Target, a DUF370 domain-containing protein from Tissierella: MIIHIGDNNYIFEKDIIAILDKKAAEGTKKTREFISKIIEDNCLIGNLDLNTKSYIIVSDNDKTMVYTSNISSKALANRNNYE

Starting minibinder, 70 residues: MSPAERARLIALQTIAFVENYLAIDLDFGKDIDAVVKVDGDNIKAFVLQDGRILYYIVNEKELKEFVAAQ

The site centres on a target strand running from Ile17 to Asp21, with nearby helices supplying Glu13, Phe34 and Ser73. The binder meets it with its first helix, the following loop and its strands. All structures and outcomes here come from computation, not from experiment. Each round makes one or more swaps in the parent sequence, the best binder so far, which stays unchanged unless a swap is said to carry forward.

Round 1. Binder Ile24 rests against target Thr31 and Phe34, while binder Tyr55 hydrogen-bonds to target Glu13 and meets Ile19 through both backbone pairing and packing. Would Ile24Gln with Tyr55Arg strengthen how the binder grips the target?

Result: No, the predicted grip is far weaker, and no reliable complex emerges. Both swaps make packing residues more polar, a plausible cause, though their effects cannot be separated.

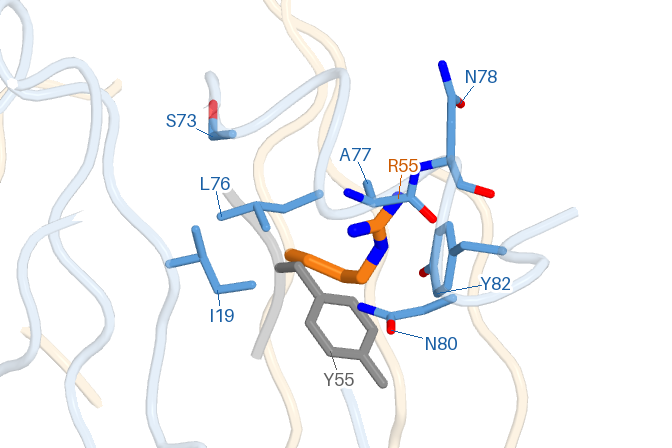
Tyr55Arg, overlaid on the parent's pose near target Ile19, Ala77 and Asn80, with the old side chain gray, the new one orange and target residues blue. Dashes in these pictures mark polar contacts in a single prediction; the description keeps to bonds found in a majority of the models.

Round 2. Ile53, in the binder's third strand, makes backbone hydrogen bonds to target Asp21 and Ser73 and leans on Lys74. Would the Ile53Val variant hurt the binder's grip?

Result: No, predicted binding holds steady. The shorter valine keeps the Ser73 and Lys74 contacts and loses the Asp21 bond at no evident cost.

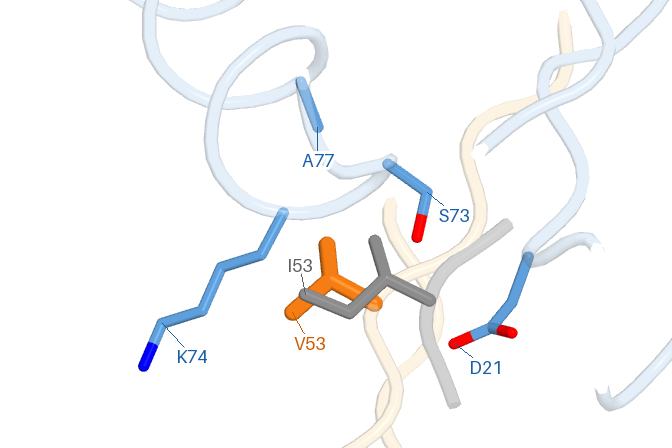
Ile53Val beside target Asp21, Ser73, Lys74 and Ala77.

Round 3. Ile53Ser puts a small hydroxyl side chain in the same spot, by target Asp21, Ser73 and Lys74. How would you describe its impact on binding?

Result: Negligible, the prediction suggests. Serine gives up packing against Lys74 but adds hydrogen bonds to Asp21 and Ser73, and binder Asp27 reaches target Thr28. The gains and the loss may cancel.

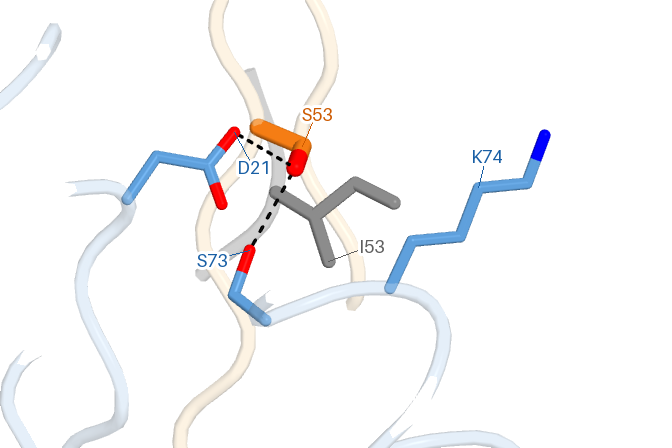
Ile53Ser with target Asp21, Ser73 and Lys74.

Round 4. Ile53Leu moves the branch point of the side chain that lies against target Lys74. Could it cost the binder some of its grip?

Result: No, the modelled grip stays about as before. Like valine, leucine retains the Ser73 and Lys74 contacts without the Asp21 bond, so exact shape seems to matter little here.

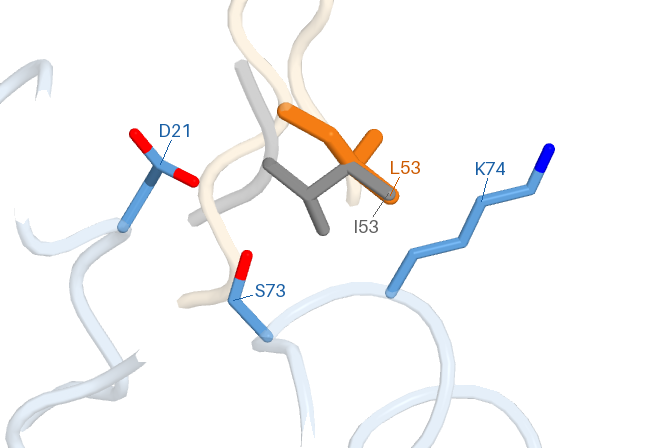
Ile53Leu near target Asp21, Ser73 and Lys74.

Round 5. Leu22, in the binder's first helix, sits among target Ile17, Phe34 and Ile57. How does Leu22Pro alter the way the binder recognises the target?

Result: Predicted recognition worsens sharply, with no dependable placement of the binder. Proline probably both distorts the helix and leaves this hydrophobic patch poorly covered.

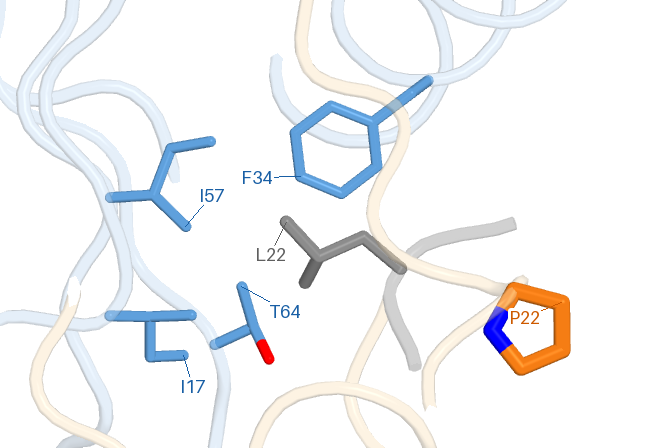
Leu22Pro, overlaid on the parent's pose near target Ile17, Phe34 and Ile57.

Round 6. Binder Leu22 covers that same hydrophobic patch, and binder Ile53 touches target Asp21, Ser73 and Lys74. Would Leu22Asp with Ile53Leu help or hurt the interaction?

Result: Hurt, and badly, according to the prediction, which finds no convincing complex. Since Ile53Leu alone is neutral, Leu22Asp is the likely cause: burying a carboxylate among nonpolar side chains is costly.

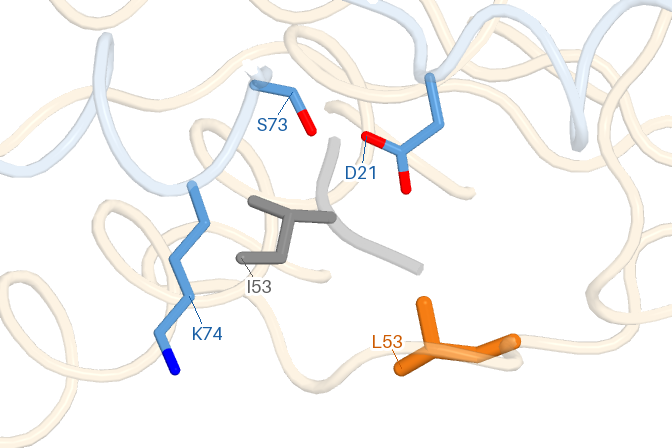
Ile53Leu, overlaid on the parent's pose near target Asp21, Ser73 and Lys74.

Round 7. Tyr56, in the binder's third strand, lies over target Ala18. Would Tyr56Phe strengthen how the binder grips the target?

Result: Yes, it strengthens predicted binding, and the swap carries forward. The ring still covers Ala18, while binder Val18 gains contact with target Ile17 and binder Asp27 with target Thr28. This nonpolar surface may prefer a ring without a hydroxyl.

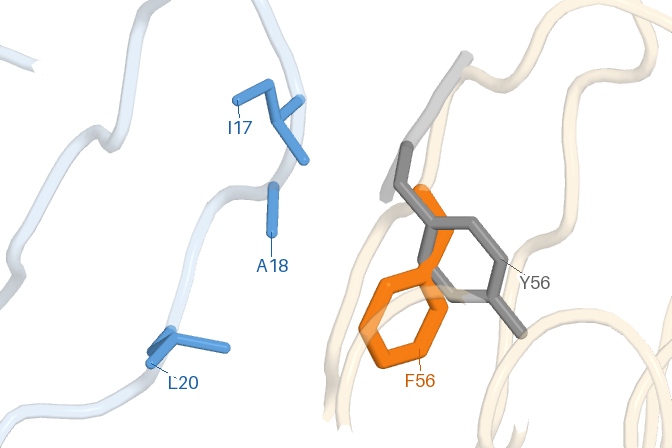
Tyr56Phe beside target Ile17, Ala18 and Leu20.

Round 8. Ile24, in the binder's loop, nestles against target Thr31 and Phe34. Would the Ile24Gly variant hurt the binder's grip?

Result: Yes, it is expected to weaken binding greatly, and the binder's position becomes uncertain. Glycine removes the packing side chain and probably loosens the loop as well.

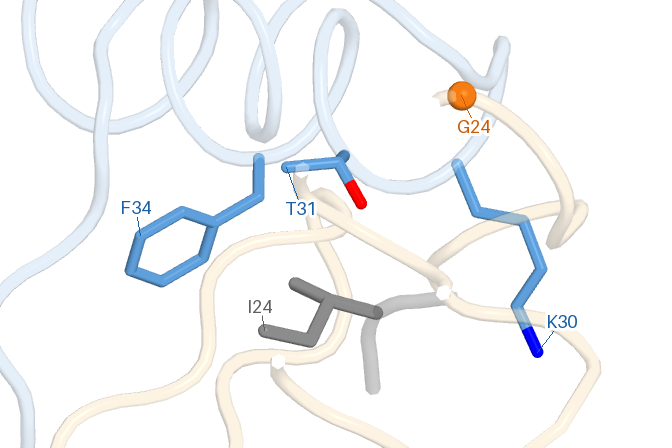
Ile24Gly, overlaid on the parent's pose near target Lys30, Thr31 and Phe34.

Round 9. Binder Leu22 contacts target Ile17, Phe34 and Ile57. In the loop, binder Asp25 makes backbone hydrogen bonds to target Thr28 and Thr31 and rests on Thr28 and Lys30. How would you describe the impact of Leu22His with Asp25Ala?

Result: Strongly negative in the prediction, with no trustworthy bound arrangement. A polar histidine may suit the hydrophobic patch poorly, but losing the aspartate could also contribute.

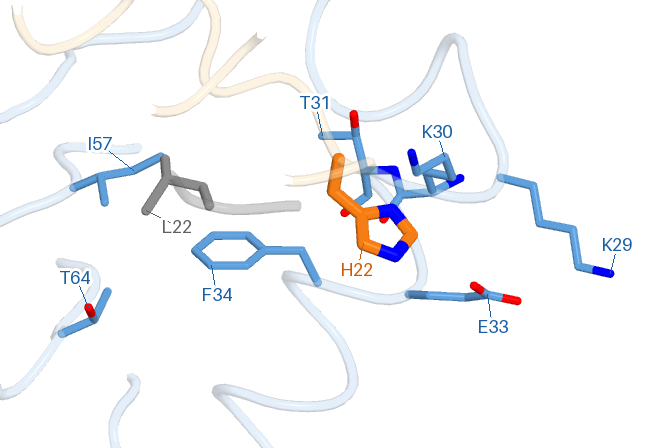
Leu22His, overlaid on the parent's pose near target Thr31, Phe34 and Ile57.

Round 10. Binder Leu22 occupies the patch around target Phe34, and binder Phe56 covers target Ala18. Could Leu22Glu with Phe56Leu cost the binder some of its grip?

Result: Yes, the computed grip loosens greatly, leaving no credible complex. A charge at position 22 is again a suspect, although the smaller side chain at 56 is not tested alone.

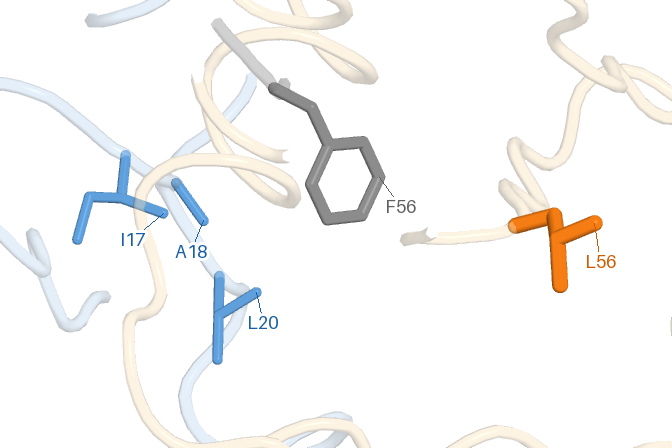
Phe56Leu, overlaid on the parent's pose near target Ile17, Ala18 and Leu20.

Round 11. Asp27, in the binder's loop, touches target Thr28. How does Asp27Asn alter the way the binder recognises the target?

Result: Predicted recognition is essentially unchanged. The similarly sized asparagine keeps the contact, which suggests that the negative charge is dispensable.

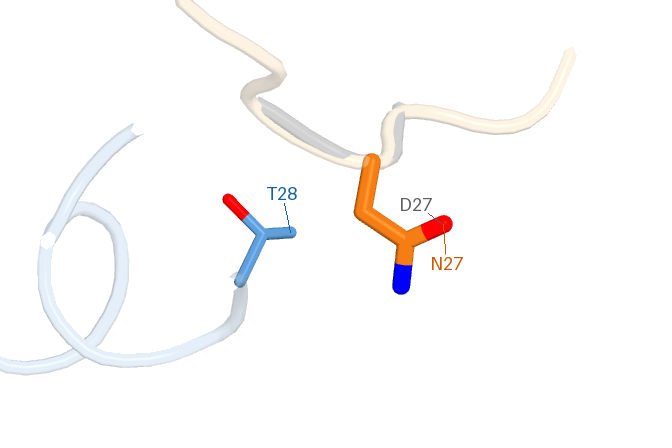
Asp27Asn beside target Thr28.

Round 12. Binder Ile24 meets target Thr31 and Phe34, and Lys44, in the binder's second strand, forms a salt bridge with target Glu13. Would Ile24Met with Lys44Tyr help or hurt the interaction?

Result: Hurt, by a wide predicted margin, and the binder cannot be placed reliably. Tyrosine cannot form the salt bridge, and flexible methionine may fit less snugly than isoleucine. Either could be responsible.

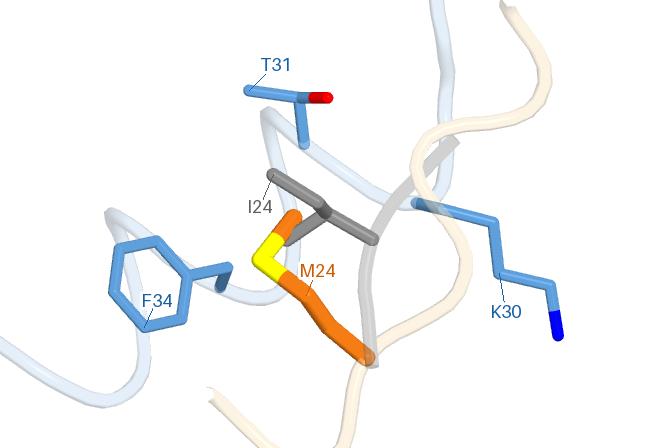
Ile24Met with target Lys30, Thr31 and Phe34.

Round 13. In the binder's loop, Ala23 only grazes target Lys30, while Asp25 engages target Thr28, Lys30 and Thr31. Would Ala23Tyr with Asp25Val strengthen the grip?

Result: No, the modelled grip is much weaker, with no clear binding arrangement. A bulky ring or a branched valine might disturb the loop's shape, but neither swap is isolated.

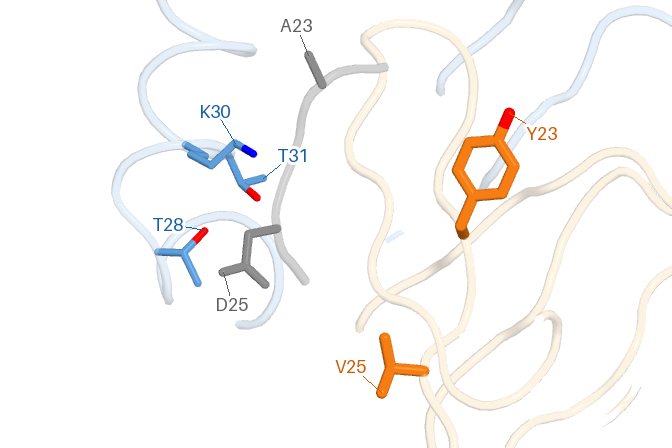
Asp25Val and Ala23Tyr, overlaid on the parent's pose near target Thr28, Lys30 and Thr31.

Round 14. Binder Ile53 contacts target Asp21, Ser73 and Lys74. In the current parent sequence, Tyr55 pairs with the backbone of target Ile19 and lies against Ile19, Ala77 and Asn80. Would Ile53Met with Tyr55Phe hurt the binder's grip?

Result: No, the pair is predicted to improve it, and both swaps carry forward. Met53 keeps the Ser73 and Lys74 contacts and bonds backbone to backbone with Asp21, while Phe55 retains only the Ile19 contacts. Better strand pairing or shedding the hydroxyl could explain the gain.

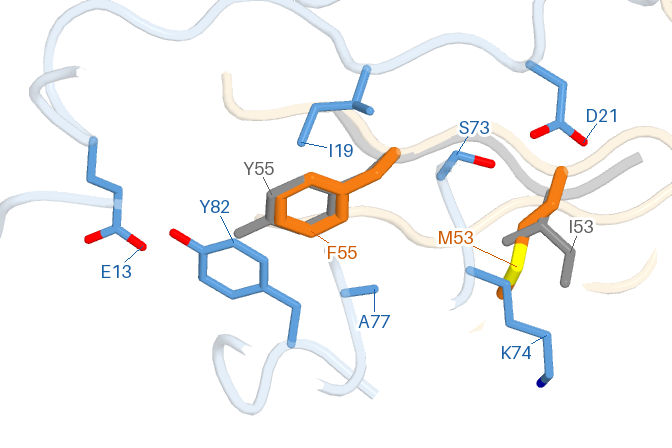
Tyr55Phe and Ile53Met near target Ile19, Asp21, Ser73 and Lys74.

Round 15. Tyr21, in the binder's first helix, leans on target Ile17, and binder Lys44 pairs with target Glu13. How would you describe the impact of Tyr21Phe with Lys44Arg?

Result: Strongly negative for predicted binding. Both contacts survive, and Arg44 adds one with target Tyr82. Elsewhere, however, binder Leu22 loses target Ile17, binder Arg52 loses target Ala24, and binder Met53 loses its backbone pairing with Asp21. Even these conservative swaps may shift how the binder sits.

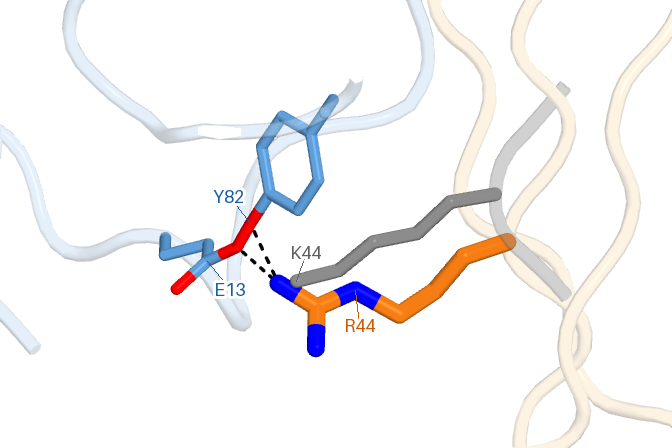
Lys44Arg beside target Glu13 and Tyr82.

Round 16. Binder Tyr21 touches target Ile17, and binder Met53 meets target Asp21, Ser73 and Lys74. Could Tyr21Arg with Met53Ser cost the binder some of its grip?

Result: No, the predicted grip tightens greatly, and both swaps carry forward. Arg21 still lies on Ile17, and Ser53 trades Lys74 packing for extra hydrogen bonds to Asp21 and Ser73. Binder Phe28, Lys44 and Arg52 gain contacts with target Ala24, Asn80 and Lys23, respectively, while binder Leu22 loses Ile17 and binder Phe46 loses Ala77. The new bonds may help, but serine is neutral in round 3, so the gain could depend on arginine or on the combination.

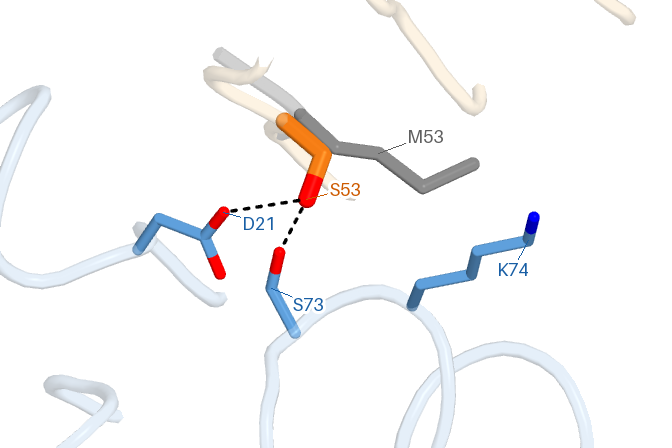
Met53Ser with target Asp21, Ser73 and Lys74.

Round 17. Leu26, in the binder's loop, rests on target Leu20, while binder Lys44 bridges to target Glu13 and hydrogen-bonds to Asn80. How does Leu26Asn with Lys44Ala alter recognition?

Result: Computed recognition worsens severely, and no well-defined complex remains. The swaps remove a hydrophobic side chain and a charged partner together, and either loss might be enough.

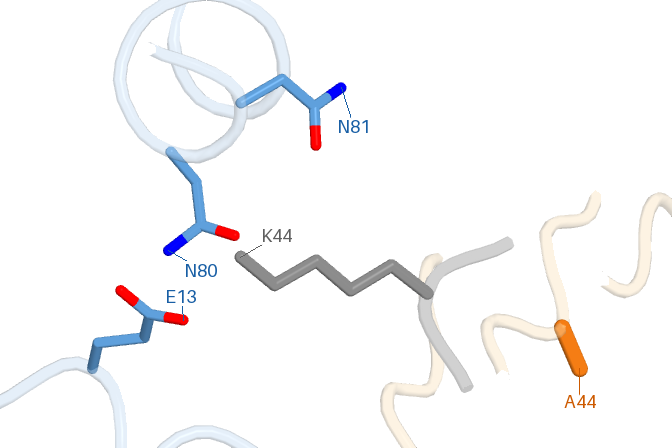
Lys44Ala, overlaid on the parent's pose near target Glu13, Asn80 and Asn81.

Round 18. Leu48, in the binder's second strand, has no lasting contact with the target. Would Leu48Glu help or hurt the interaction?

Result: Help, the prediction says, and the swap carries forward. Glu48 only brushes target Lys74, though their opposite charges may attract. Binder Leu22 regains target Ile17, binder Val35 meets target Tyr82, and binder Lys37 bonds to the backbone of target Asn81. The Phe28 contact with Ala24 goes, as do a Lys44 bond to Asn80 and one Ser53 bond to Asp21, so the contacts give no clear explanation.

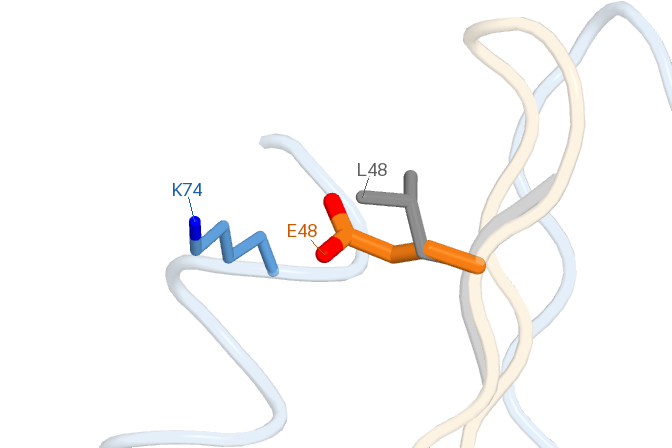
Leu48Glu near target Lys74.

The best design overall comes from round 18 and is predicted to bind far better than the start, in a confidently modelled complex. It carries Tyr21Arg, Leu48Glu, Ile53Ser, Tyr55Phe and Tyr56Phe.

Final sequence: MSPAERARLIALQTIAFVENRLAIDLDFGKDIDAVVKVDGDNIKAFVEQDGRSLFFIVNEKELKEFVAAQ

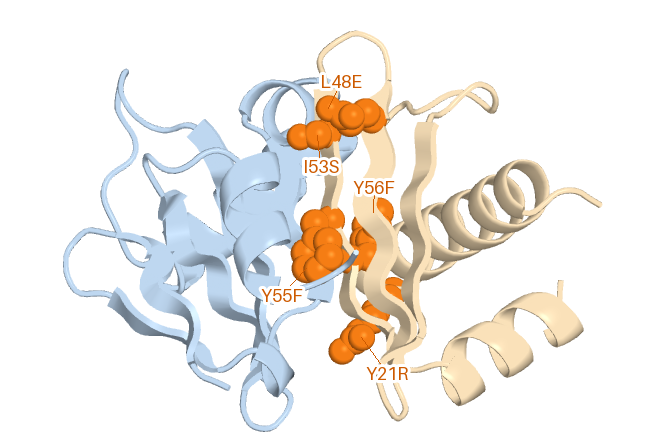
The whole final complex, with the target pale blue, the binder pale orange and side chains that differ from the start as orange spheres.

The predictions favor a binder that pairs its third strand with the target's backbone at Ile17, Ile19 and Asp21 and covers the neighbouring hydrophobic surface. That means binder Leu22 and Ile24 against target Phe34, binder Leu26 and Leu54 against target Leu20, and phenylalanines at 55 and 56 over target Ile19 and Ala18. Only the phenylalanine at 56 is tested alone.

Around this core, they favor glutamate at binder position 48 near target Lys74, and binder Arg21 together with Ser53, although position 53 tolerates several side chains. Binder Asp25 by target Thr28 and binder Lys44 opposite target Glu13 appear worth keeping, on the evidence of paired swaps. Above all, the predictions argue against proline, charged or polar residues at 22, glycine at 24, and combinations that disturb the packing of the loop from 23 to 26.